# Side-chain substitutions in an antibody against a UPF0250 protein

The target was MB2181_01435, a small bacterial protein of the UPF0250 family from Nitrosomonadales. The site addressed by the binder, an antibody Fv, spanned several strands and their adjoining loops, mixing hydrophobic side chains with polar and charged ones. All structures and binding changes described here were computed predictions, not experimental observations.

Target sequence: MAIDPSETLIEFPCEFPIKVIGIVSEQYTDNIVRIIQKHAPNFSTDFLDMKESNQGTYISLTCNIYVTSKVQLDNLYKDLSSYPETKFVL

Starting design: VH: QVQLKESGPGLVAPSQSLSITCTVSGFSLTEAIHHWVRQPPGKGLEWLGMMNLRGITYYNSALKSRLSISKDNSKSQVFLKMNSLQTDDTAMYYCASLDLPGDPEMEYWGQGTSVTVSS VL: DIVMTQSPSSLAMSVGQKVTMNCKSSQSVFDDVIGKDALAWYQQKPGQSPKLLIYFAFFRASGVPDRFIGSGSGTDFTLTISSVEAEDLADYFCQQSYSKSDTFGGGTKVEIK

The predicted pose of the binder on its target:
Amino acid sequence: MAIDPSETLIEFPCEFPIKVIGIVSEQYTDNIVRIIQKHAPNFSTDFLDMKESNQGTYISLTCNIYVTSKVQLDNLYKDLSSYPETKFVL
Amino acid sequence: QVQLKESGPGLVAPSQSLSITCTVSGFSLTEAIHHWVRQPPGKGLEWLGMMNLRGITYYNSALKSRLSISKDNSKSQVFLKMNSLQTDDTAMYYCASLDLPGDPEMEYWGQGTSVTVSS
Amino acid sequence: DIVMTQSPSSLAMSVGQKVTMNCKSSQSVFDDVIGKDALAWYQQKPGQSPKLLIYFAFFRASGVPDRFIGSGSGTDFTLTISSVEAEDLADYFCQQSYSKSDTFGGGTKVEIK
């Protein structure tokens, strides 16, 4: 998954917001947190905000993630996007 | 290969309760959200309610007091109960299941079961 | 409740013509959790169960031909059949799933001349 052209001008390190939208399940949030921690070990739920759709089908996870390189950020997007219950990564 | 089939009573007297069973084959009930929809003869579609992946139910606001949706995972069945039937509850009743996390999404429907409310 | 109003109530077209039908909601059906409009289109052929055509206003469901095009946003939505085929004889319904109580539009009947 490609990061848009404006992200190639990002100065690292930085705090980078990522919004992950997926299907509500008992494990989804925990699994997304684990994916993020694989790439950014200092991430915790203190940096996460979440909201469910009106019928509890979808959840949005807004994650503020400290990133130190473009390679790290690209690999994080790839892993988040490929997780089976993820619908969109913004 | 995925199939949904509704089974219901056919004819019901006014003021009685309706129970319809949707039998699902070809996927696990826990992998989909489940809807009930009805259609009076010659008329449009009316949503009755749904059950989300956590088993929480939502209902048509006008009918909520008369409706109950439940499931039995071991039997691969979803149930609709509707109380206090009147003649204007005469309709074709459908179950449907939306496959999540399908991409593109796929929704499966039963063939429907006809219910007539008459004395 | 969100009221869904469809127009026209019926239309008749020759094979190969473009069909356009409209759906208007009484309030926005945009879901800020998903970042999409919670708007679907269904096809119901005579004697058959409904079939999902379009979800999130634009996305085709599995197996739906690319002649079916969803468009619009907010409260105003359109289903277009770019070149209608004989097998497209059906009733078409829009549905919102934003609120806790889904609602369907009244339908548009498409006949083939």

Binder residues are marked HC (heavy chain) or LC (light chain), and unmarked numbered residues belong to the target. Numbering runs sequentially along each chain and follows no antibody scheme.

At the start, CDR-H2 and CDR-L3 met the loop bearing Asn54 and Gln55, CDR-H3 reached Ile23 and Lys87, and CDR-L1 and CDR-L2 lay against target Tyr58 and Phe88. Each candidate was made from the best design so far, called the working design, and compared with it.

## LC Asp102→Tyr

The LC Asp102→Tyr candidate was expected to bind far more weakly than the starting design and was discarded. The aspartate, in CDR-L3, had hydrogen-bonded to Gln55. A bulky ring may not have fitted in place of that short polar group, but the candidate could not be placed reliably on the target, so its contacts were unknown.

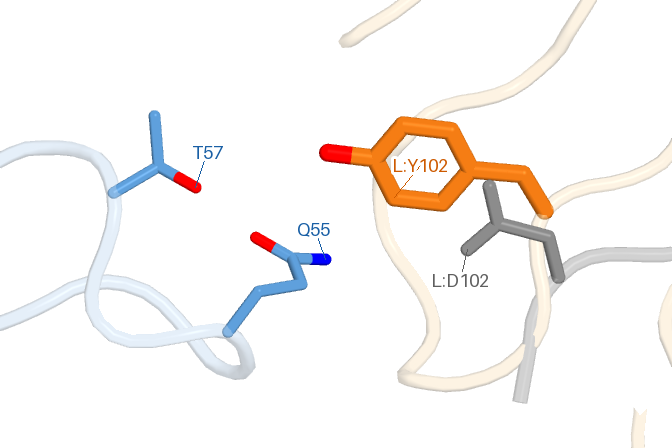
LC Asp102→Tyr is shown with the old side chain in gray, the new one in orange, and target Gln55 and Thr57 in blue. These views use one predicted model apiece and draw its polar contacts as dashes; the discussion ignores those that don't recur across predictions.

## LC Asp32→Tyr and LC Lys100→Thr

In this binder, LC Asp32→Tyr with LC Lys100→Thr sharply reduced predicted binding, and neither was kept. In CDR-L1, tyrosine preserved the backbone hydrogen bond to Lys19 but, being uncharged, lost the salt bridge to Lys51. In CDR-L3, the short threonine only grazed Asn54 and Gln55, whereas lysine had rested against Asn54. Either loss could have contributed.

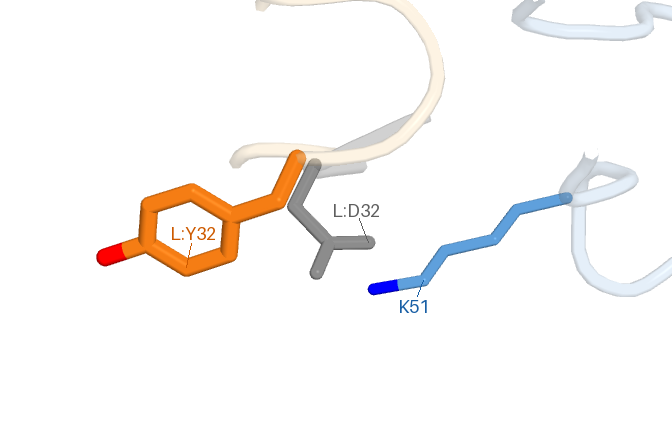
LC Asp32→Tyr is shown beside target Lys51.

## LC Ser99→Asn and LC Lys100→His

For LC Ser99→Asn with LC Lys100→His, the prediction was much worse binding, and the pair was rejected. The serine had made a backbone hydrogen bond to Gln55, next to the lysine's contact with Asn54. No dependable structure emerged, so a disturbed fit between CDR-L3 and this target loop remained only a plausible explanation.

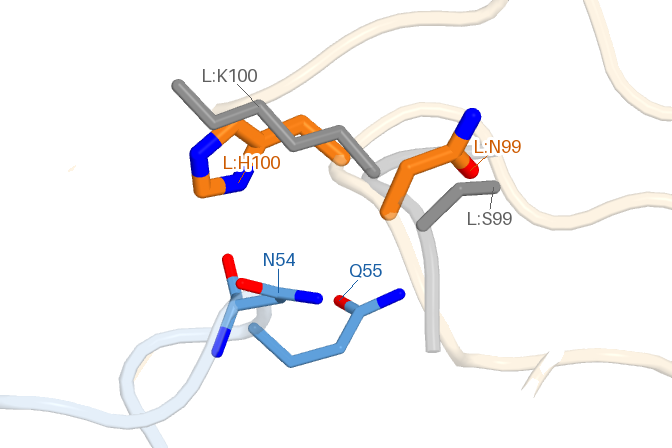
LC Ser99→Asn and LC Lys100→His are shown with target Asn54 and Gln55.

## LC Tyr98→Phe, LC Ser99→Thr and LC Asp102→Thr

With LC Tyr98→Phe, LC Ser99→Thr and LC Asp102→Thr, modelled binding deteriorated, and the working design stood. These CDR-L3 positions kept their hydrogen bonds to Asn54 or Gln55. The losses lay elsewhere: HC Pro101 left Ile23, HC Gly102 lost its backbone hydrogen bond to Lys87, and LC Val33 left Ile59. Modest local changes may therefore have shifted how the whole Fv sat.

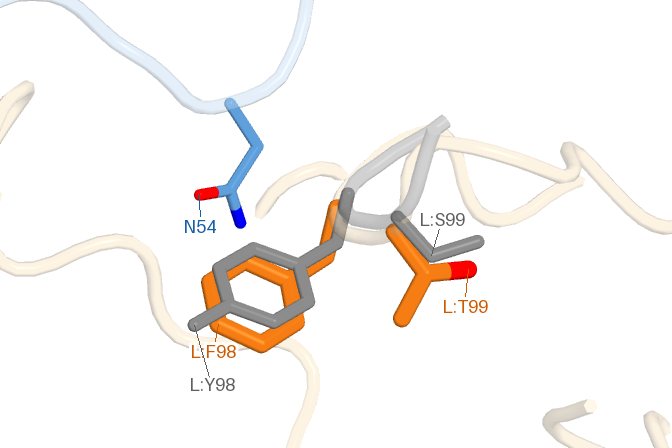
LC Tyr98→Phe and LC Ser99→Thr are shown near target Asn54.

## HC Tyr58→Leu and LC Lys100→Leu

According to the model, HC Tyr58→Leu with LC Lys100→Leu likely diminished binding greatly, so both were dropped. The CDR-H2 tyrosine had lain against Gln55, and the lysine against Asn54. Purely hydrocarbon side chains may have suited these amides poorly, although the modelled complex was too uncertain to show this.

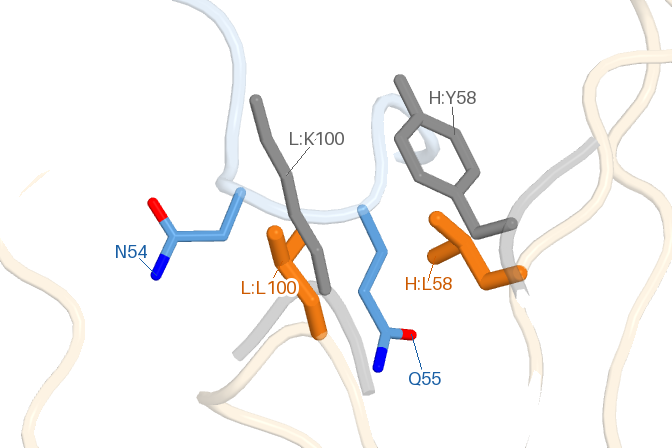
HC Tyr58→Leu and LC Lys100→Leu are shown with target Asn54 and Gln55.

## HC Leu100→Lys, LC Gly35→Ser and LC Ser101→Gln

The candidate combining HC Leu100→Lys, LC Gly35→Ser and LC Ser101→Gln was expected to bind more tightly, and it became the working design. In CDR-H3, leucine had touched Ile23 and Thr57. Lysine kept the Ile23 contact, reached Glu85, hydrogen-bonded to Ser25 and made a backbone hydrogen bond to Lys87. Its hydrocarbon stem and charged tip plausibly suited a hydrophobic patch with a polar rim.

In CDR-L1, serine hydrogen-bonded to Lys19 where glycine had made no lasting contact, while LC Gln101 only brushed Gln55, like its predecessor. Elsewhere, HC Leu98 settled against Ile23 and Thr57, and HC Glu105 lost its salt bridge to Lys87. The gain could not be assigned to any single substitution.

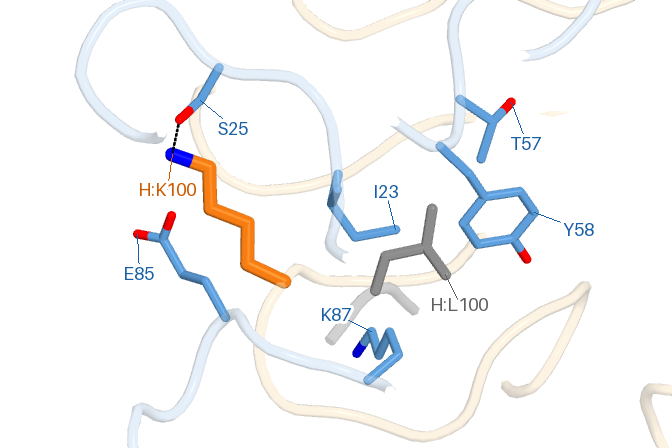
HC Leu100→Lys is shown among target Ile23, Ser25, Thr57, Tyr58, Glu85 and Lys87.

## HC Gly102→Glu

In this binder, HC Gly102→Glu reduced predicted binding and was not retained. Glutamate kept the backbone hydrogen bond to Lys87 and added contact with Ile23, but HC Leu98 lifted away from Ile23 and Thr57. Glycine permits backbone shapes that other residues resist, so replacing it may have strained CDR-H3.

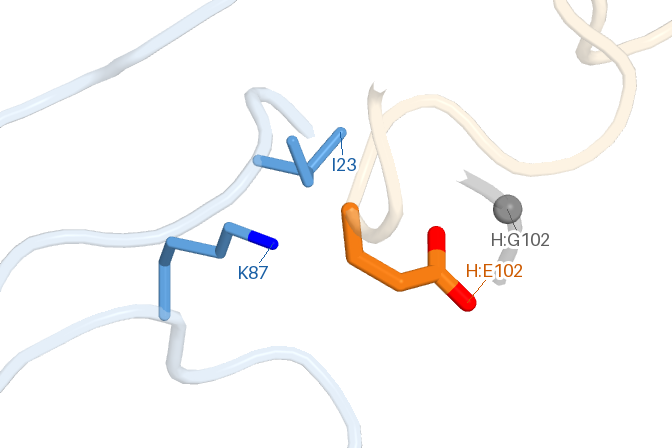
HC Gly102→Glu is shown with target Ile23 and Lys87, with the old binder laid onto the new pose.

## HC Tyr58→Gln

For HC Tyr58→Gln, predicted binding came out about the same, and the working design kept its tyrosine. Glutamine rested against Gln55 as the ring had done. This suggested that the position did not require an aromatic residue and that a polar side chain of sufficient reach could serve.

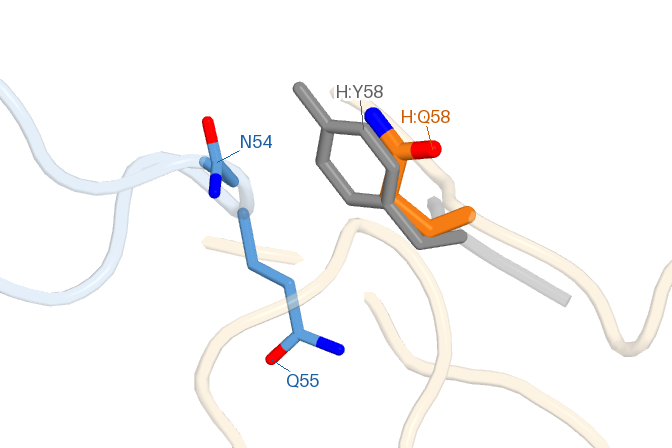
HC Tyr58→Gln is shown beside target Asn54 and Gln55.

## HC Pro104→Lys, LC Phe56→Tyr and LC Asp102→Thr

With HC Pro104→Lys, LC Phe56→Tyr and LC Asp102→Thr, computed binding deteriorated severely, and the candidate was set aside. The CDR-H3 proline had nestled against target Tyr58 and Lys87, whereas lysine found no stable partner. The new CDR-L2 tyrosine stayed on Phe88 but exchanged packing against target Tyr58 for a hydrogen bond, and threonine still bonded to Gln55. Replacing a rigid ring with a positive charge near Lys87 was one possible cause.

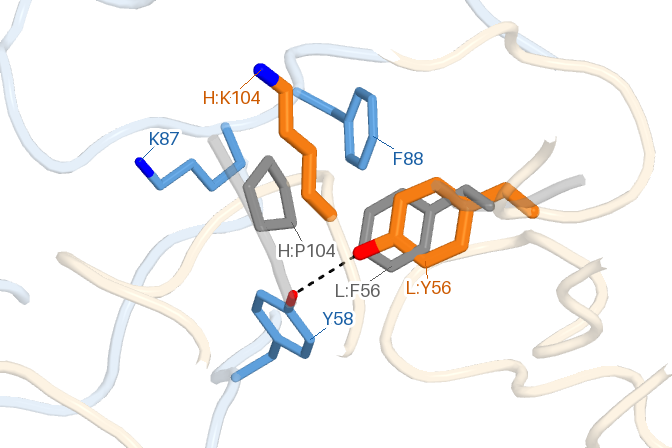
HC Pro104→Lys and LC Phe56→Tyr are shown with target Tyr58, Lys87 and Phe88.

## HC Ile33→Gly

The model indicated that HC Ile33→Gly likely diminished binding by a wide margin, so isoleucine stayed. This CDR-H1 side chain had pressed against Thr57, a contact glycine could not supply. HC Leu98 also left Ile23 and Thr57, while CDR-H3 found new contacts with target Tyr58, Pro84 and Glu85. These apparently did not compensate for the missing bulk.

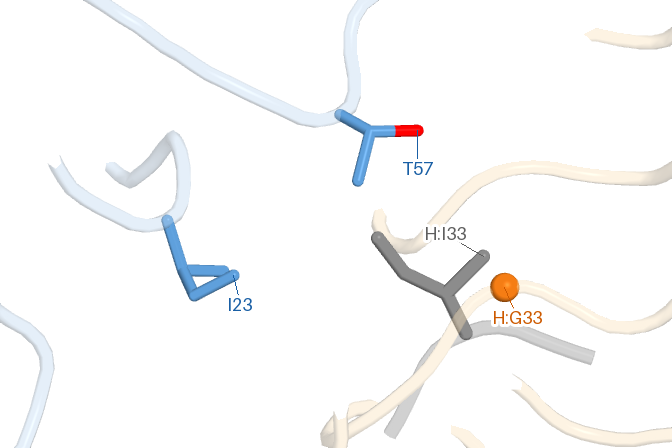
HC Ile33→Gly is shown near target Ile23 and Thr57.

## HC Asn52→Asp and HC Lys100→Leu

The candidate bearing HC Asn52→Asp and HC Lys100→Leu was expected to bind far more weakly and was discarded. Asparagine had hydrogen-bonded to the Gln55 backbone, but aspartate, whose side chain lacks the amide donor, merely skimmed Gln55 and Gly56. The restored leucine held Ile23 without lysine's links to Ser25, Glu85 and Lys87. Both substitutions removed polar contacts, and their effects could not be separated.

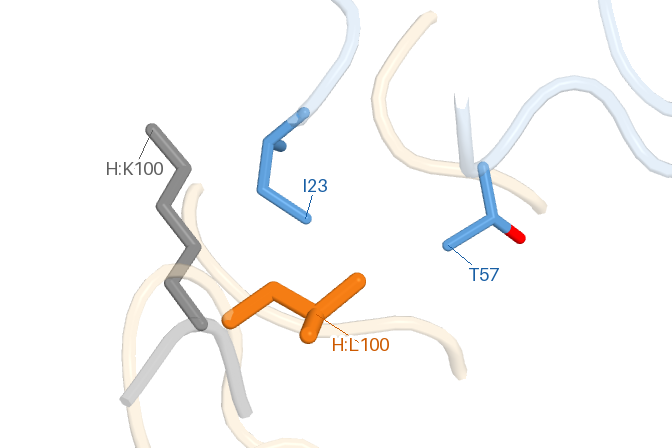
HC Lys100→Leu is shown with target Ile23 and Thr57, with the old binder superimposed on the new pose.

## LC Asp31→Arg

In this binder, LC Asp31→Arg greatly reduced predicted binding and was rejected. The CDR-L1 aspartate had only grazed Ser53, and the candidate gave no trustworthy structure, so contacts did not explain the result. A longer, positive side chain may have been unwelcome in a loop facing Lys19 and Lys51.

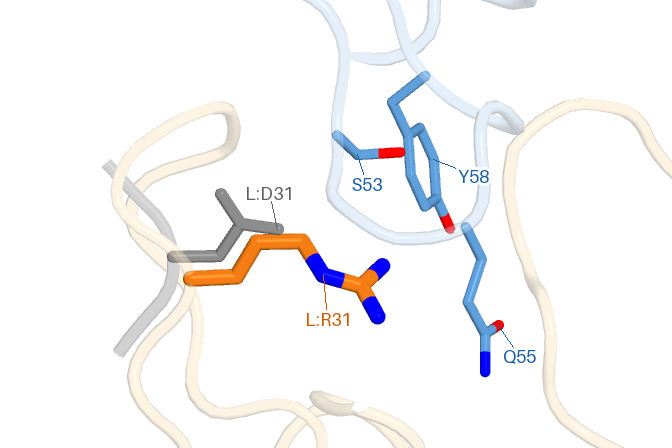
LC Asp31→Arg is shown with target Ser53, Gln55 and Tyr58.

## HC Leu98→Asp and LC Lys36→Gly

For HC Leu98→Asp with LC Lys36→Gly, the prediction was worse binding, and neither was kept. Aspartate traded leucine's contacts with Ile23 and Thr57 for a salt bridge to Lys87 and a hydrogen bond to target Tyr58, while HC Glu105 lost a hydrogen bond to that tyrosine. In CDR-L1, glycine gave up lysine's contact with Phe88. The new polar interactions seemingly did not repay these losses.

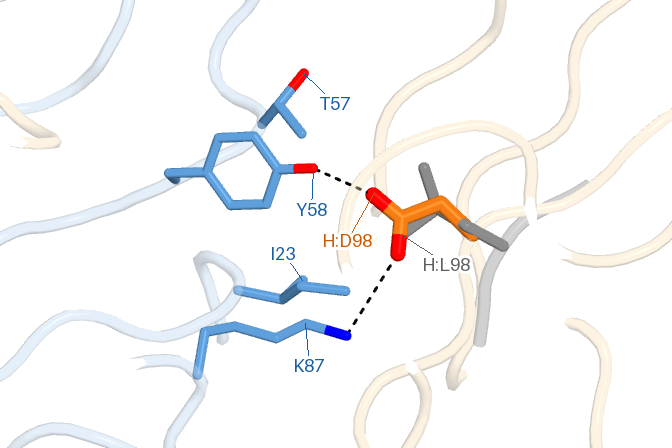
HC Leu98→Asp is shown among target Ile23, Thr57, Tyr58 and Lys87.

## HC Pro101→Phe and LC Ile34→Val

With HC Pro101→Phe and LC Ile34→Val, modelled binding improved, and both entered the working design. Proline had scarcely reached Pro84 and Lys87, whereas the broader phenylalanine lay against Pro84 and Glu85. Valine, though smaller than isoleucine, preserved the contacts with target Ile21 and Tyr58. HC Lys100 lost its hydrogen bond to Ser25, which thus appeared dispensable. The added ring offered a plausible explanation for the gain, but it was not tested alone.

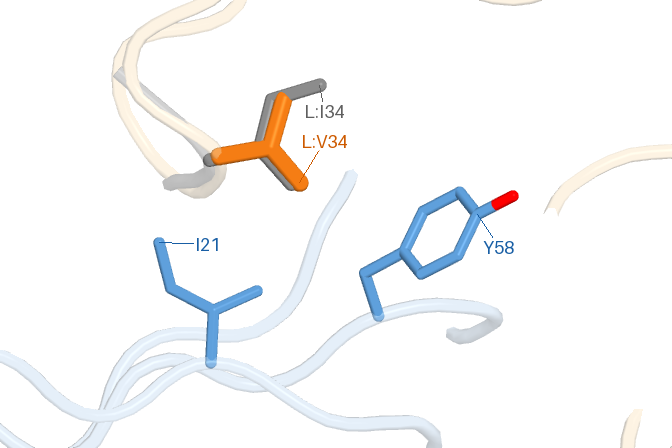
LC Ile34→Val is shown beside target Ile21 and Tyr58.

## HC Ile33→Ser, HC Leu53→Val and HC Arg54→Leu

According to the model, HC Ile33→Ser, HC Leu53→Val and HC Arg54→Leu together likely had little effect on binding, and they were not adopted. Serine retained only a glancing contact with Thr57, and valine touched Val24 where leucine had touched Ser25. Removing arginine cost its own Val24 contact and its salt bridge to Glu52. The contacts did not explain why these losses were tolerated, though opposing effects may have cancelled.

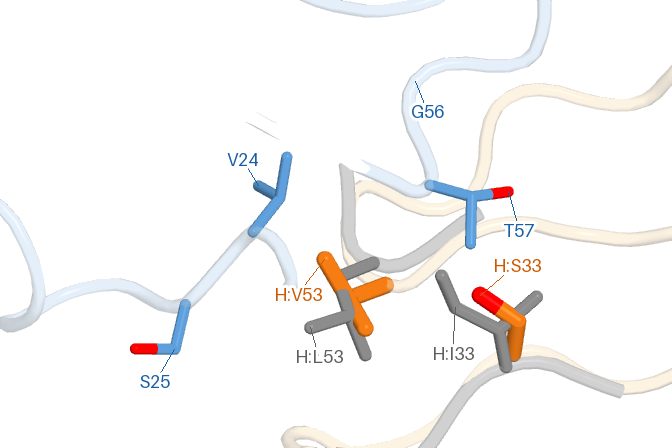
HC Ile33→Ser and HC Leu53→Val are shown with target Val24, Ser25, Gly56 and Thr57.

## HC Leu98→Ala, HC Phe101→Tyr and LC Ser35→Leu

The candidate with HC Leu98→Ala, HC Phe101→Tyr and LC Ser35→Leu was expected to bind more weakly and was dropped. Alanine no longer reached Ile23 or Thr57, while tyrosine kept phenylalanine's contacts with Pro84 and Glu85. The new leucine touched Lys19 and Leu90 but could not reproduce serine's hydrogen bond. HC Glu105 also lost its hold on target Tyr58, so forfeited hydrogen bonds may have contributed.

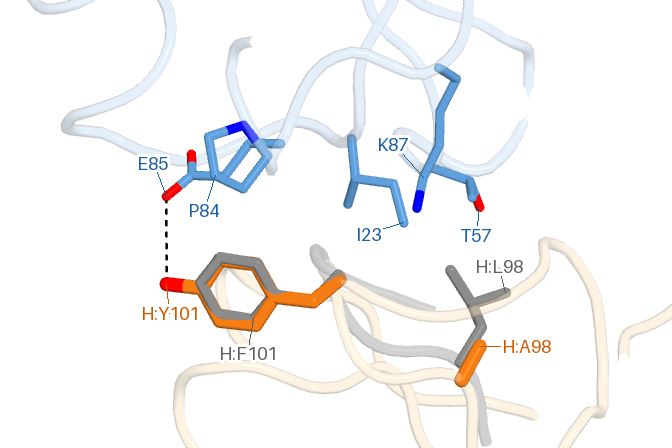
HC Leu98→Ala and HC Phe101→Tyr are shown with target Ile23, Thr57, Pro84, Glu85 and Lys87.

## HC Leu53→Ala

In this binder, HC Leu53→Ala boosted predicted binding and was carried forward. The CDR-H2 leucine had leaned on Ser25, whereas alanine only brushed Val24. HC Glu31 now lay against Ser25 and hydrogen-bonded to the Glu26 backbone. Trimming the side chain may have made room for CDR-H1, outweighing both the closeness of these like-charged glutamates and the departure of HC Leu98 from Ile23 and Thr57.

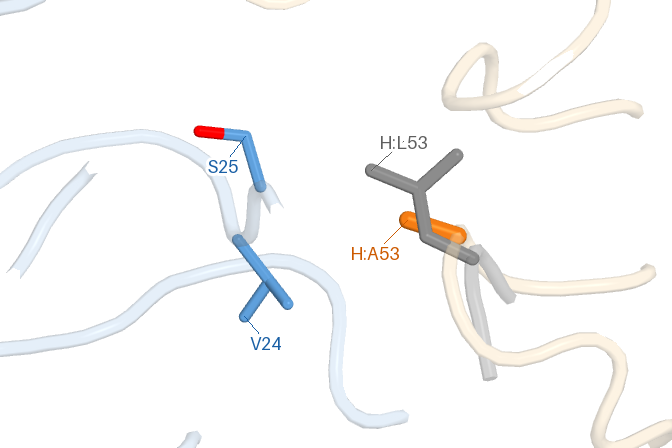
HC Leu53→Ala is shown beside target Val24 and Ser25.

## HC Asp99→Leu

For HC Asp99→Leu, predicted binding came out far worse, and aspartate was retained. It had hardly touched Ile23, whereas leucine made a backbone hydrogen bond to Lys87. Neighboring CDR-H3 residues gained backbone bonds to Pro84 and Lys87, but HC Glu31 withdrew from Ser25 and Glu26. The aspartate may have mattered by shaping its own loop, since its direct contacts did not account for the decline.

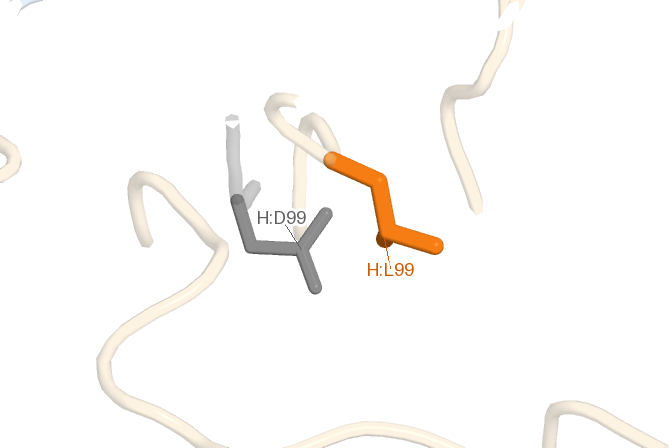
HC Asp99→Leu is shown with no target residue near enough to be drawn.

## The resulting design

The best design overall carried HC Leu53→Ala, HC Leu100→Lys, HC Pro101→Phe, LC Ile34→Val, LC Gly35→Ser and LC Ser101→Gln. It was predicted to bind far better than the starting design, and its interface was modelled with confidence.

Final design: VH: QVQLKESGPGLVAPSQSLSITCTVSGFSLTEAIHHWVRQPPGKGLEWLGMMNARGITYYNSALKSRLSISKDNSKSQVFLKMNSLQTDDTAMYYCASLDKFGDPEMEYWGQGTSVTVSS VL: DIVMTQSPSSLAMSVGQKVTMNCKSSQSVFDDVVSKDALAWYQQKPGQSPKLLIYFAFFRASGVPDRFIGSGSGTDFTLTISSVEAEDLADYFCQQSYSKQDTFGGGTKVEIK

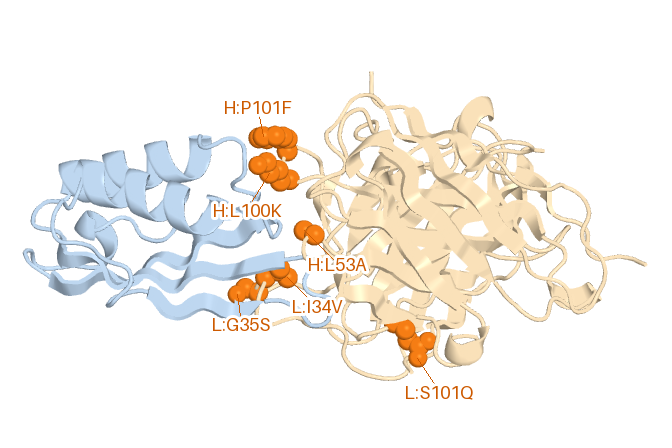
The whole final complex is shown with the target in pale blue, the binder in pale orange, and the side chains that differ from the start as orange spheres.

## What the target wanted from a binder

Around Asn54 and Gln55, the predictions favored polar partners: HC Asn52, LC Lys100, LC Asp102, and tyrosine or glutamine at HC position 58. Across Ile23, Pro84, Glu85 and Lys87, they favored a CDR-H3 with a long, positive side chain at HC position 100, where lysine ultimately formed a salt bridge to Glu85, and an aromatic ring at HC position 101. HC Asp99, HC Gly102 and HC Pro104 were best left in place.

On the strands, the preferred designs covered target Ile21, Tyr58 and Phe88 with hydrophobic LC Val34, LC Phe56 and LC Phe59. Hydrogen bonds ran from LC Ser35 to Lys19 and from HC Glu105 to target Tyr58. Near Val24 and Ser25, a small residue was favored at HC position 53.

The predictions argued against glycine at HC position 33, arginine at LC position 31, a bulky ring at LC position 102, and combinations that replaced the CDR-L3 residues holding Asn54 and Gln55. They also favored judging each substitution across the whole interface, because a new local contact often came with losses elsewhere.